# Shaping a minibinder against SufE

The target is the cysteine desulfuration protein SufE from Arachidicoccus, possibly a single domain of it.

Target sequence: MKIDNIQDKIIEEFAQFSDKVHRIPYFRKLIQIGNDLEPIPKEELDKEHEVKTSKSNIWIKARLMNNRVFFTAESDNSISKGLVGLLLRVFSGNSPRDIINTHLYFLNEINMYERLNQDWVDDLLAIIQKIKLLSTKLQVLEITRSDMADAV

Starting binder, 68 residues: SLKRIARLEAKAERLLDKLKDNGSLPEKEKKEYARALKELLKAGKKAGQEEEAKEFIEAEKEVRKAFQ

Modelled complex:
């Protein structure tokens, strides 16, 4: 499965940080990943696309093209950008169904839950929920358009 | 000298953990942190590990900003 291949690649990339004592290189890698994030233009940042988080401001937008969901995101915090960037590597370009049904096992394998404190874990979970919510909305809209076309 | 570098790096990691948990550091600990990083660079120069020390300090600065 394409999503799982990407998760395995991320696990391989983070294998160099198996030493749980040295956290700074781990987080620097995360920030570096966030620097590759495809941004949202400032004029397009709005409340509808905001993720409800406590540590930073985060926006995620999604569009559906040929049964594949493509994401853009923005944040005012480098760790948050890294978290989103990592998740979007896994999800972007996949079908809504695949995104909704994916188990993100790589997060445990790279020790993300252990390296973040609870508030950051809560924000990570909120980002995942938003991505799956956006994907669900796009799937529903596509079904509705298909039904309307048949009725016409 | 390598032991001193490792001790200074470990101190930076502990202060990062406090920053993650509390969102900030007391002013005394901020000063200790700044001094520790200066001493890390000095120790790295003496041990022939200046580039490694600079890399750690830049990584630390970047990560610390993100958790503040």

The site centers on the target's helical residues Arg23, Ile24, Phe27 and Arg28, bordered by Ile31, Ile79, Trp120 and nearby loops. The binder faces it with helices 1 and 3. Replacements are always in the binder, and their contact partners belong to the target.

All structures and binding effects here are computed, not measured.

## 1. L16W and V63Y

Binder Leu16 rests on target Ile24, and Val63 on Phe27 and Arg28. Is predicted binding preserved, improved or reduced following L16W and V63Y?

Prediction: Reduced. No reliable pose emerges. Either large ring could crowd the interface, but their effects cannot be separated.

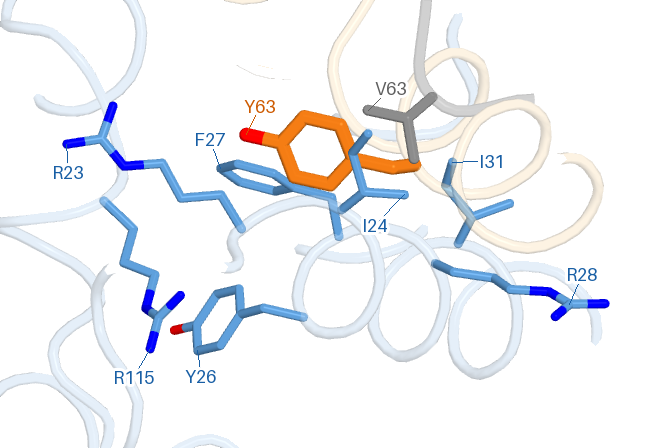
V63Y (old side chain gray, new orange) is laid onto the earlier pose near target Ile24, Phe27 and Arg28 (blue). Here and below, any dashes link polar atoms that lie close in one sampled model; the text goes by what most predictions agree on, which may be fewer bonds.

## 2. E13V

Binder Glu13 touches target His22, Arg23 and Ile24, hydrogen-bonding to the backbone of the last two. Is the E13V mutant expected to hold on as well as the starting design?

Prediction: No, it holds on less well. Its placement becomes uncertain. Valine's side chain cannot form those hydrogen bonds, which may anchor this particular design.

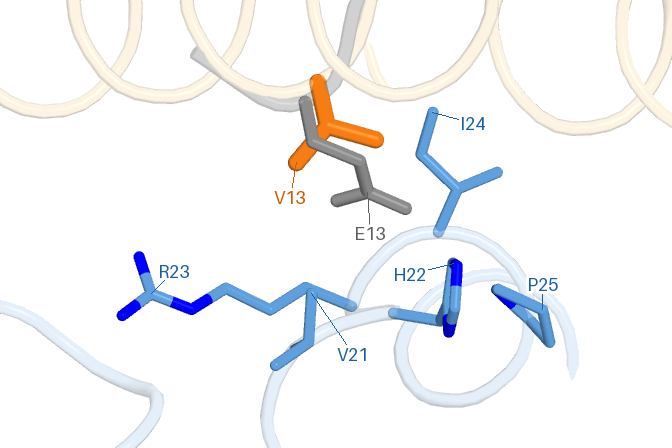
E13V is laid onto the earlier pose beside target His22, Arg23 and Ile24.

## 3. D17N and K20L

Binder Asp17 forms a salt bridge with target Arg23. Lys20 sits near that same positive charge, touches Phe27 and hydrogen-bonds to the Arg115 backbone. Claim: D17N with K20L makes a better predicted binder. Agree or disagree?

Prediction: Agree, it binds far better, and becomes the best design so far. Asn17 hydrogen-bonds to Arg23 and the Val21 backbone, while Leu20 lies against Arg23 and Phe27. Binder Asp21 now pairs with Arg23, and Glu13 trades its backbone bonds for one to His22. Relieving charge repulsion plausibly helps, though neither replacement is isolated.

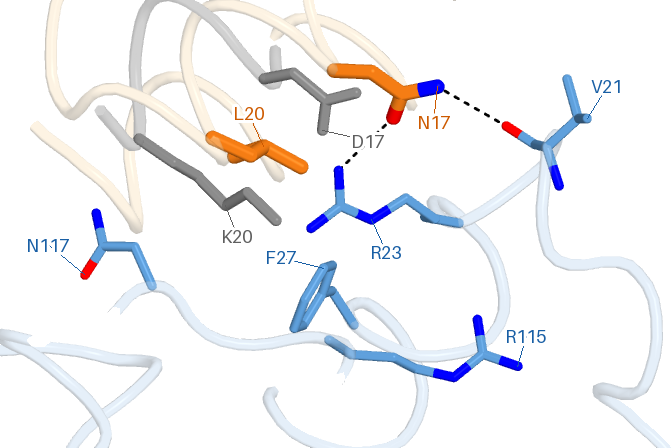
K20L and D17N appear with target Val21, Arg23 and Phe27.

## 4. L20K and E60M

Binder Leu20 contacts target Arg23 and Phe27, while Glu60 lies against Ile24. Does L20K with E60M at least match the best design so far in modelled binding?

Prediction: No, it falls far short. The model finds no dependable pose. Returning a positive charge beside Arg23 is a plausible cause, although methionine may contribute.

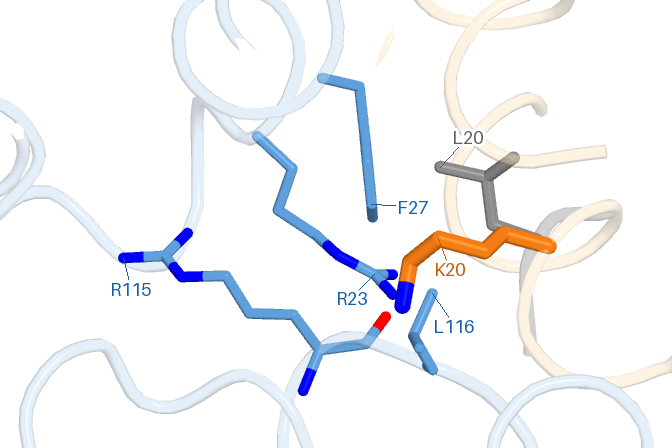
L20K is laid onto the earlier pose near target Arg23 and Phe27.

## 5. V63N and F67Y

Binder Val63 touches target Ile24 and Phe27, and Phe67 nestles among Phe27, Ile79, Leu116 and Trp120. Is V63N with F67Y a predicted upgrade?

Prediction: No, it is a large downgrade. No convincing complex forms. Both replacements bring polar groups into a hydrophobic patch, where shedding water is probably costly.

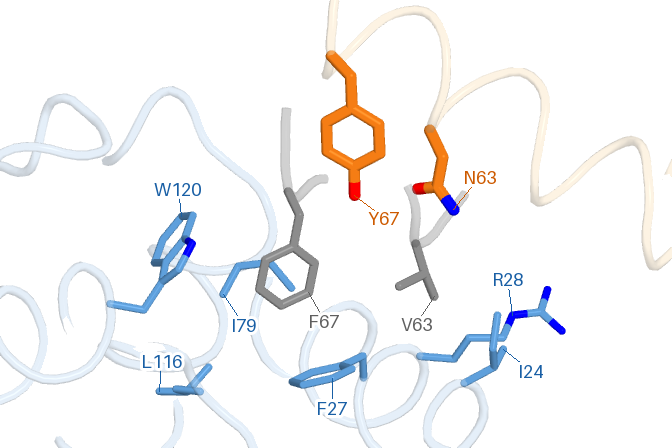
F67Y and V63N are laid onto the earlier pose near target Ile24, Phe27, Ile79 and Trp120.

## 6. L20I

Binder Leu20 leans on target Arg23 and Phe27, and its backbone hydrogen-bonds to Asn117. Could L20I boost predicted affinity?

Prediction: Yes, it likely boosts binding, and is carried forward. Ile20 keeps the same partners, so contacts alone do not explain the gain. Branching nearer the backbone may fit more snugly.

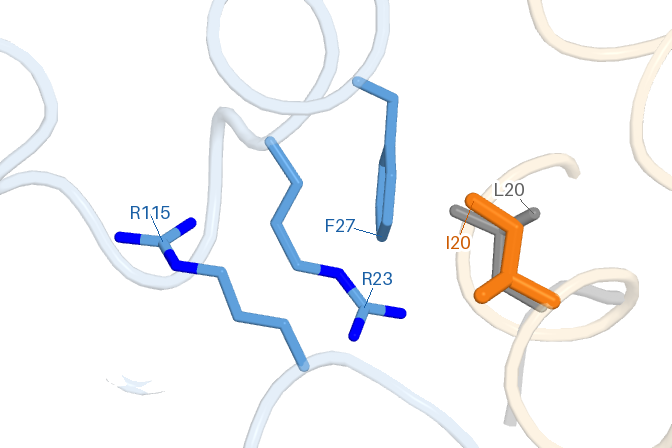
L20I appears with target Arg23, Phe27 and Arg115.

## 7. E13V and A59D

Binder Glu13 now hydrogen-bonds to target His22, and Ala59 touches Arg28. Do E13V and A59D preserve, improve or reduce predicted binding?

Prediction: Binding is roughly preserved, and neither is kept. Val13 rests on Val21 and His22, and Asp59 adds a salt bridge to Arg28. Valine may be tolerable now because Glu13 has already given up its backbone bonds, or the two replacements may offset each other.

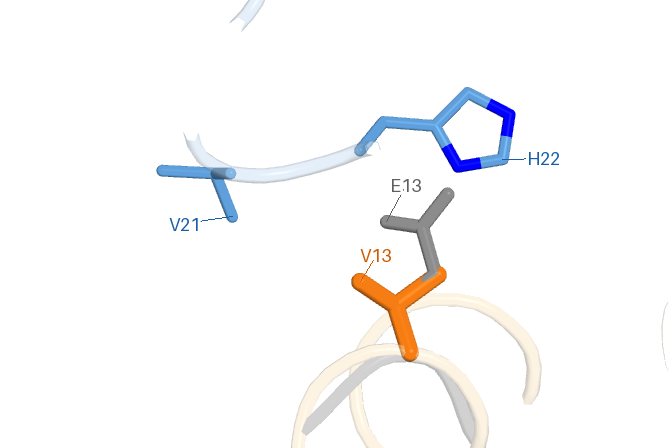
E13V appears with target Val21 and His22.

## 8. E60L

Binder Glu60 lies against target Ile24. Is the E60L mutant expected to hold on as well as the best design so far?

Prediction: Yes, about as well, so Glu60 stays. Leucine touches the same residue, suggesting that hydrophobicity alone adds little here.

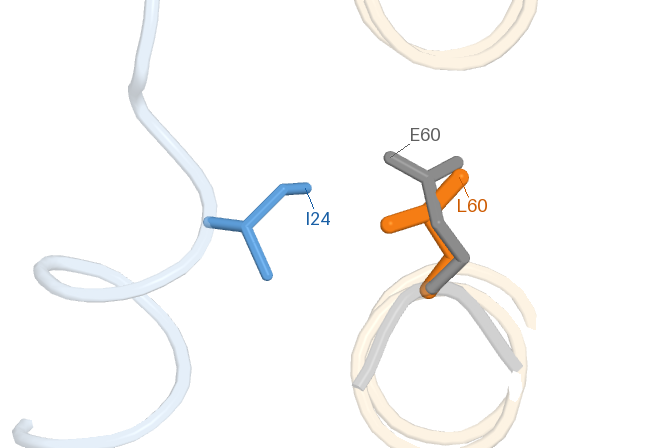
E60L appears with target Ile24.

## 9. A66Q

Binder Ala66 sits against target Ile31 and Ile79, its backbone hydrogen-bonded to Asn77. Claim: A66Q gives a better predicted binder. Agree or disagree?

Prediction: Disagree, it binds far worse. The binder shifts, bringing Gln66 to Phe27, Leu116 and Asn117, while Ile20 loses Phe27. Glutamine probably cannot fit where alanine does, and new polar contacts elsewhere fail to compensate.

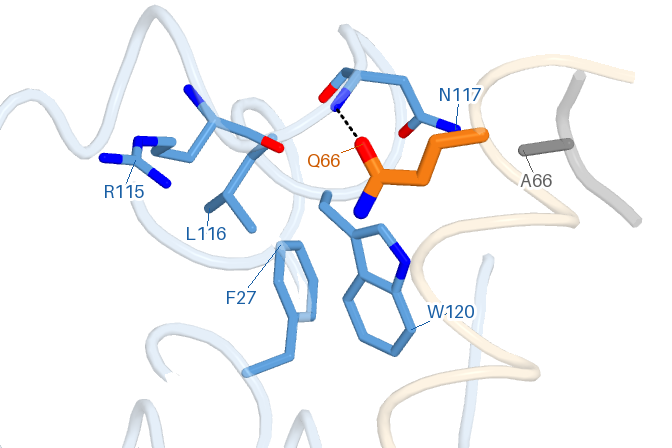
A66Q appears near target Phe27, Leu116 and Asn117, with the old binder laid onto the new pose.

## 10. I20L and A59D

Binder Ile20 contacts target Arg23 and Phe27, and Ala59 meets Arg28. The goal is predicted binding at least equal to the best design so far. Does I20L with A59D clear that bar?

Prediction: No, it misses by a wide margin. Leu20 keeps the same partners and Asp59 again pairs with Arg28. Undoing mutant 6 probably costs something, but the contacts do not explain so large a drop.

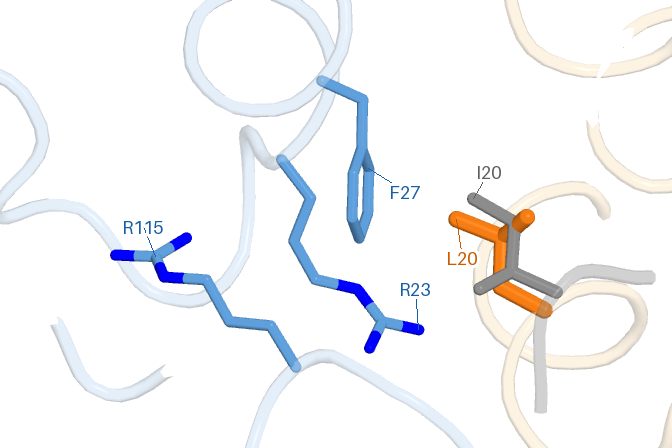
I20L appears with target Arg23, Phe27 and Arg115.

## 11. E13V and E60F

Binder Glu13 hydrogen-bonds to target His22, and Glu60 touches Ile24. Is E13V with E60F an upgrade in modelled binding?

Prediction: Yes, it is an upgrade, and both are carried forward. Val13 contacts Val21 and His22, while Phe60 and binder Phe56 both meet Ile24. The two rings may cover that hydrophobic side chain well, though the credit belongs to the pair of replacements.

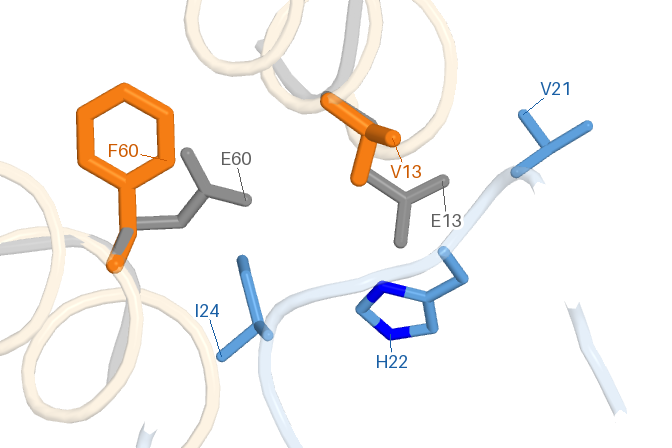
E13V and E60F appear with target Val21, His22 and Ile24.

## 12. F60W and V63I

Binder Phe60 and Val63 both touch target Ile24, and Val63 also meets Phe27. Could F60W with V63I raise predicted affinity?

Prediction: No, it likely reduces binding. Both retain their partners, and Ile63 also reaches Arg28. The added bulk at either position may strain a close fit.

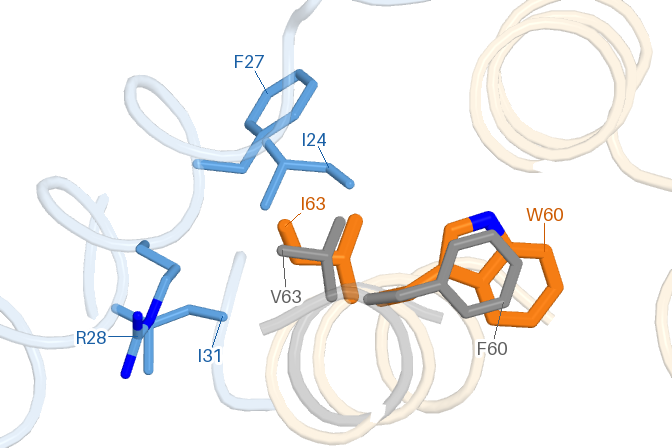
V63I and F60W appear with target Ile24, Phe27 and Arg28.

## 13. V13M and V63F

Binder Val13 rests on target Val21 and His22, and Val63 on Ile24 and Phe27. Following V13M and V63F, is predicted binding preserved, improved or reduced?

Prediction: Greatly reduced. The binder has no trustworthy placement. As in mutant 1, a ring at position 63 may be too large, though Met13 could share the blame.

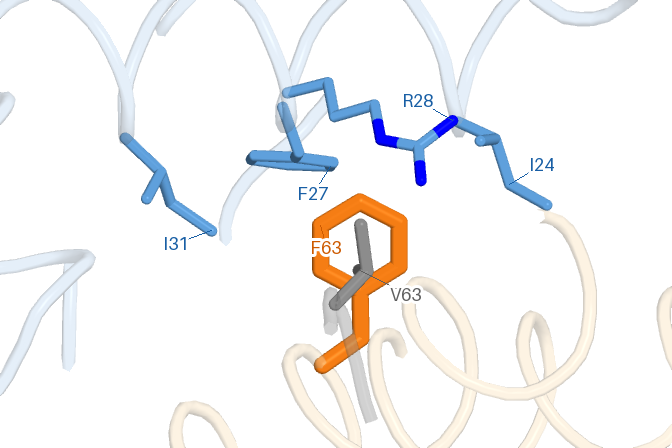
V63F appears with target Ile24, Phe27 and Arg28.

## 14. N17E and F56L

Binder Asn17 hydrogen-bonds to target Arg23 and the Val21 backbone, while Phe56 touches Ile24. With N17E and F56L, is the binder expected to hold on as well as before?

Prediction: No, it holds on far less well. Glu17 gains a salt bridge to Arg23 but loses the Val21 bond, and Leu56 makes no lasting contact. Binder Val13, Ile20 and Phe67 also lose contacts, suggesting a general loosening.

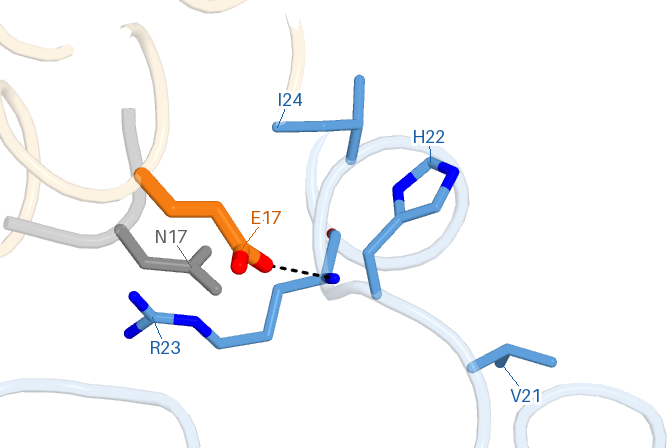
N17E appears with target Val21, His22 and Arg23.

## 15. V63E

Binder Val63 sits on target Ile24 and Phe27. Claim: V63E improves predicted binding. Agree or disagree?

Prediction: Disagree, it binds far worse. The binder adopts a different pose, with its Glu63 paired to the target's Arg63. The original hydrophobic patch probably cannot accommodate a buried charge.

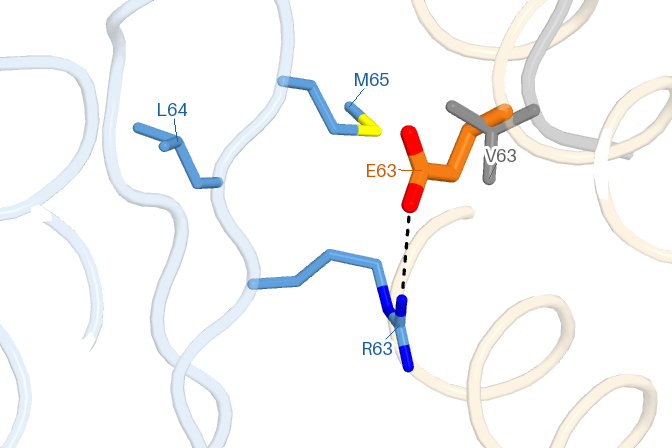
V63E appears near target Arg63, Leu64 and Met65, with the old binder laid onto the new pose.

## 16. V13Q

Binder Val13 contacts target Val21 and His22. Does V13Q at least equal the best design so far in predicted binding?

Prediction: No, it falls far short. Gln13 touches His22 and Ile24 but leaves Val21. That loss may matter, although the similarly shaped glutamate serves in earlier designs, so the explanation is incomplete.

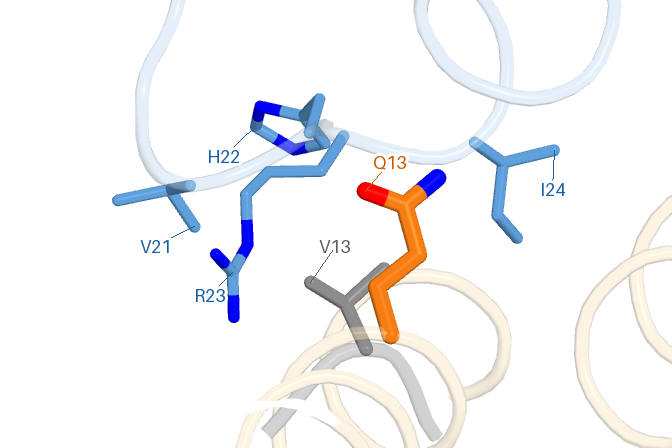
V13Q appears with target Val21, His22 and Ile24.

## 17. N17I

Binder Asn17 hydrogen-bonds to target Arg23 and the Val21 backbone. Is N17I a predicted upgrade?

Prediction: No, it is a steep downgrade. No credible pose remains. Isoleucine lacks the amide that donates and accepts hydrogen bonds, probably leaving these polar partners unsatisfied.

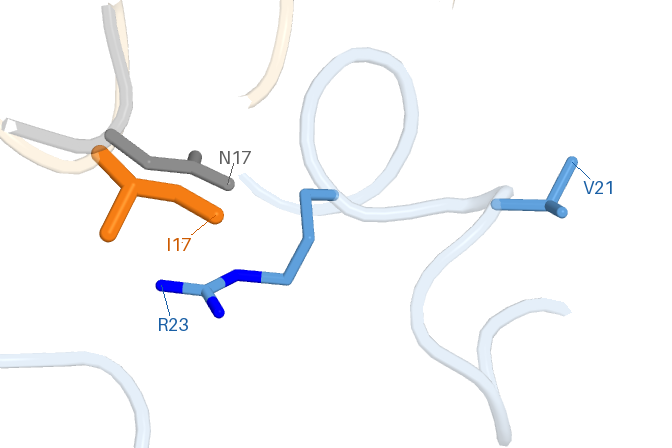
N17I appears with target Val21 and Arg23.

## 18. D21T

Binder Asp21 forms a salt bridge with target Arg23. Could D21T strengthen modelled binding?

Prediction: No, it likely weakens binding greatly. Thr21 only grazes Asn117, and binder Asn17 loses its backbone bond to Arg23. The carboxylate seems both to balance the arginine's charge and to position it.

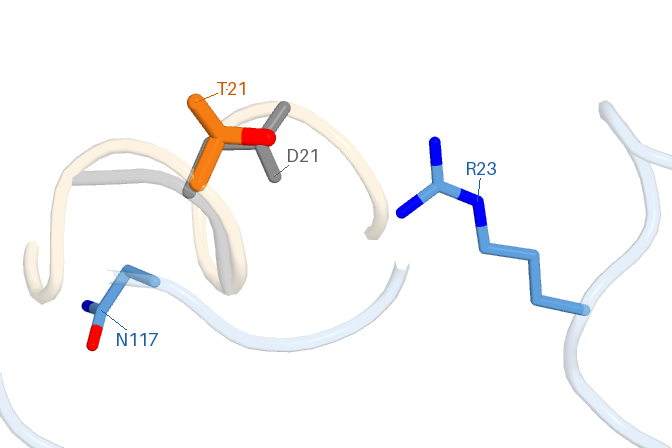
D21T appears with target Arg23 and Asn117.

## 19. I20K and F60L

Binder Ile20 rests on target Phe27, and Phe60 on Ile24. Is predicted binding preserved, improved or reduced by I20K with F60L?

Prediction: Sharply reduced. The pose becomes unreliable. As in mutant 4, lysine near Arg23 is a likely cause, though losing the ring at position 60 may add to it.

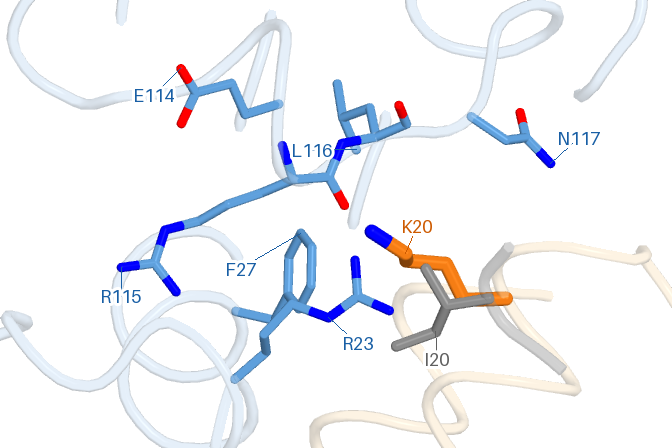
I20K is laid onto the earlier pose near target Arg23, Phe27 and Arg115.

## What this target wants

The best design overall is mutant 11, carrying E13V, D17N, K20I and E60F. It is predicted to bind far better than the starting design, with a confidently modelled interface.

Final sequence: SLKRIARLEAKAVRLLNKLIDNGSLPEKEKKEYARALKELLKAGKKAGQEEEAKEFIEAFKEVRKAFQ

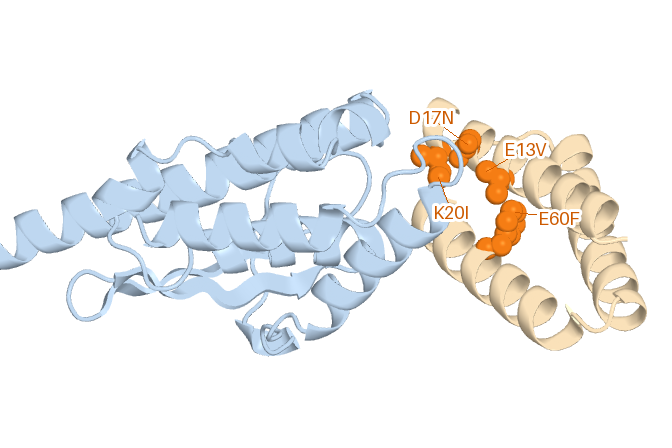
The final complex shows the target in pale blue and the binder in pale orange, with side chains that differ from the start as orange spheres.

On binder helix 1, the predictions favor polar partners for target Arg23: Asn17, which also reaches the Val21 backbone, and negatively charged Asp21. They prefer isoleucine to leucine at position 20, against Phe27. Valine suits position 13 once the rest of this arrangement is in place.

On helix 3, they favor a fitted hydrophobic surface. Phe56 and Phe60 join Leu16 from helix 1 around target Ile24, compact Val63 spans Ile24 and Phe27, small Ala66 sits against Ile79, and Phe67 meets Phe27, Ile79, Leu116 and Trp120. Binder Glu62 pairs with Arg28 at the edge, although it is never varied.

The predictions argue against lysine at binder position 20, a hydrophobic residue at 17, losing the charge at 21, glutamine at 13 or 66, and bulky or polar residues at 63. Several of these lessons rest on paired replacements and remain tentative. A new salt bridge, as at position 17 or 59, does not by itself bring better predicted binding.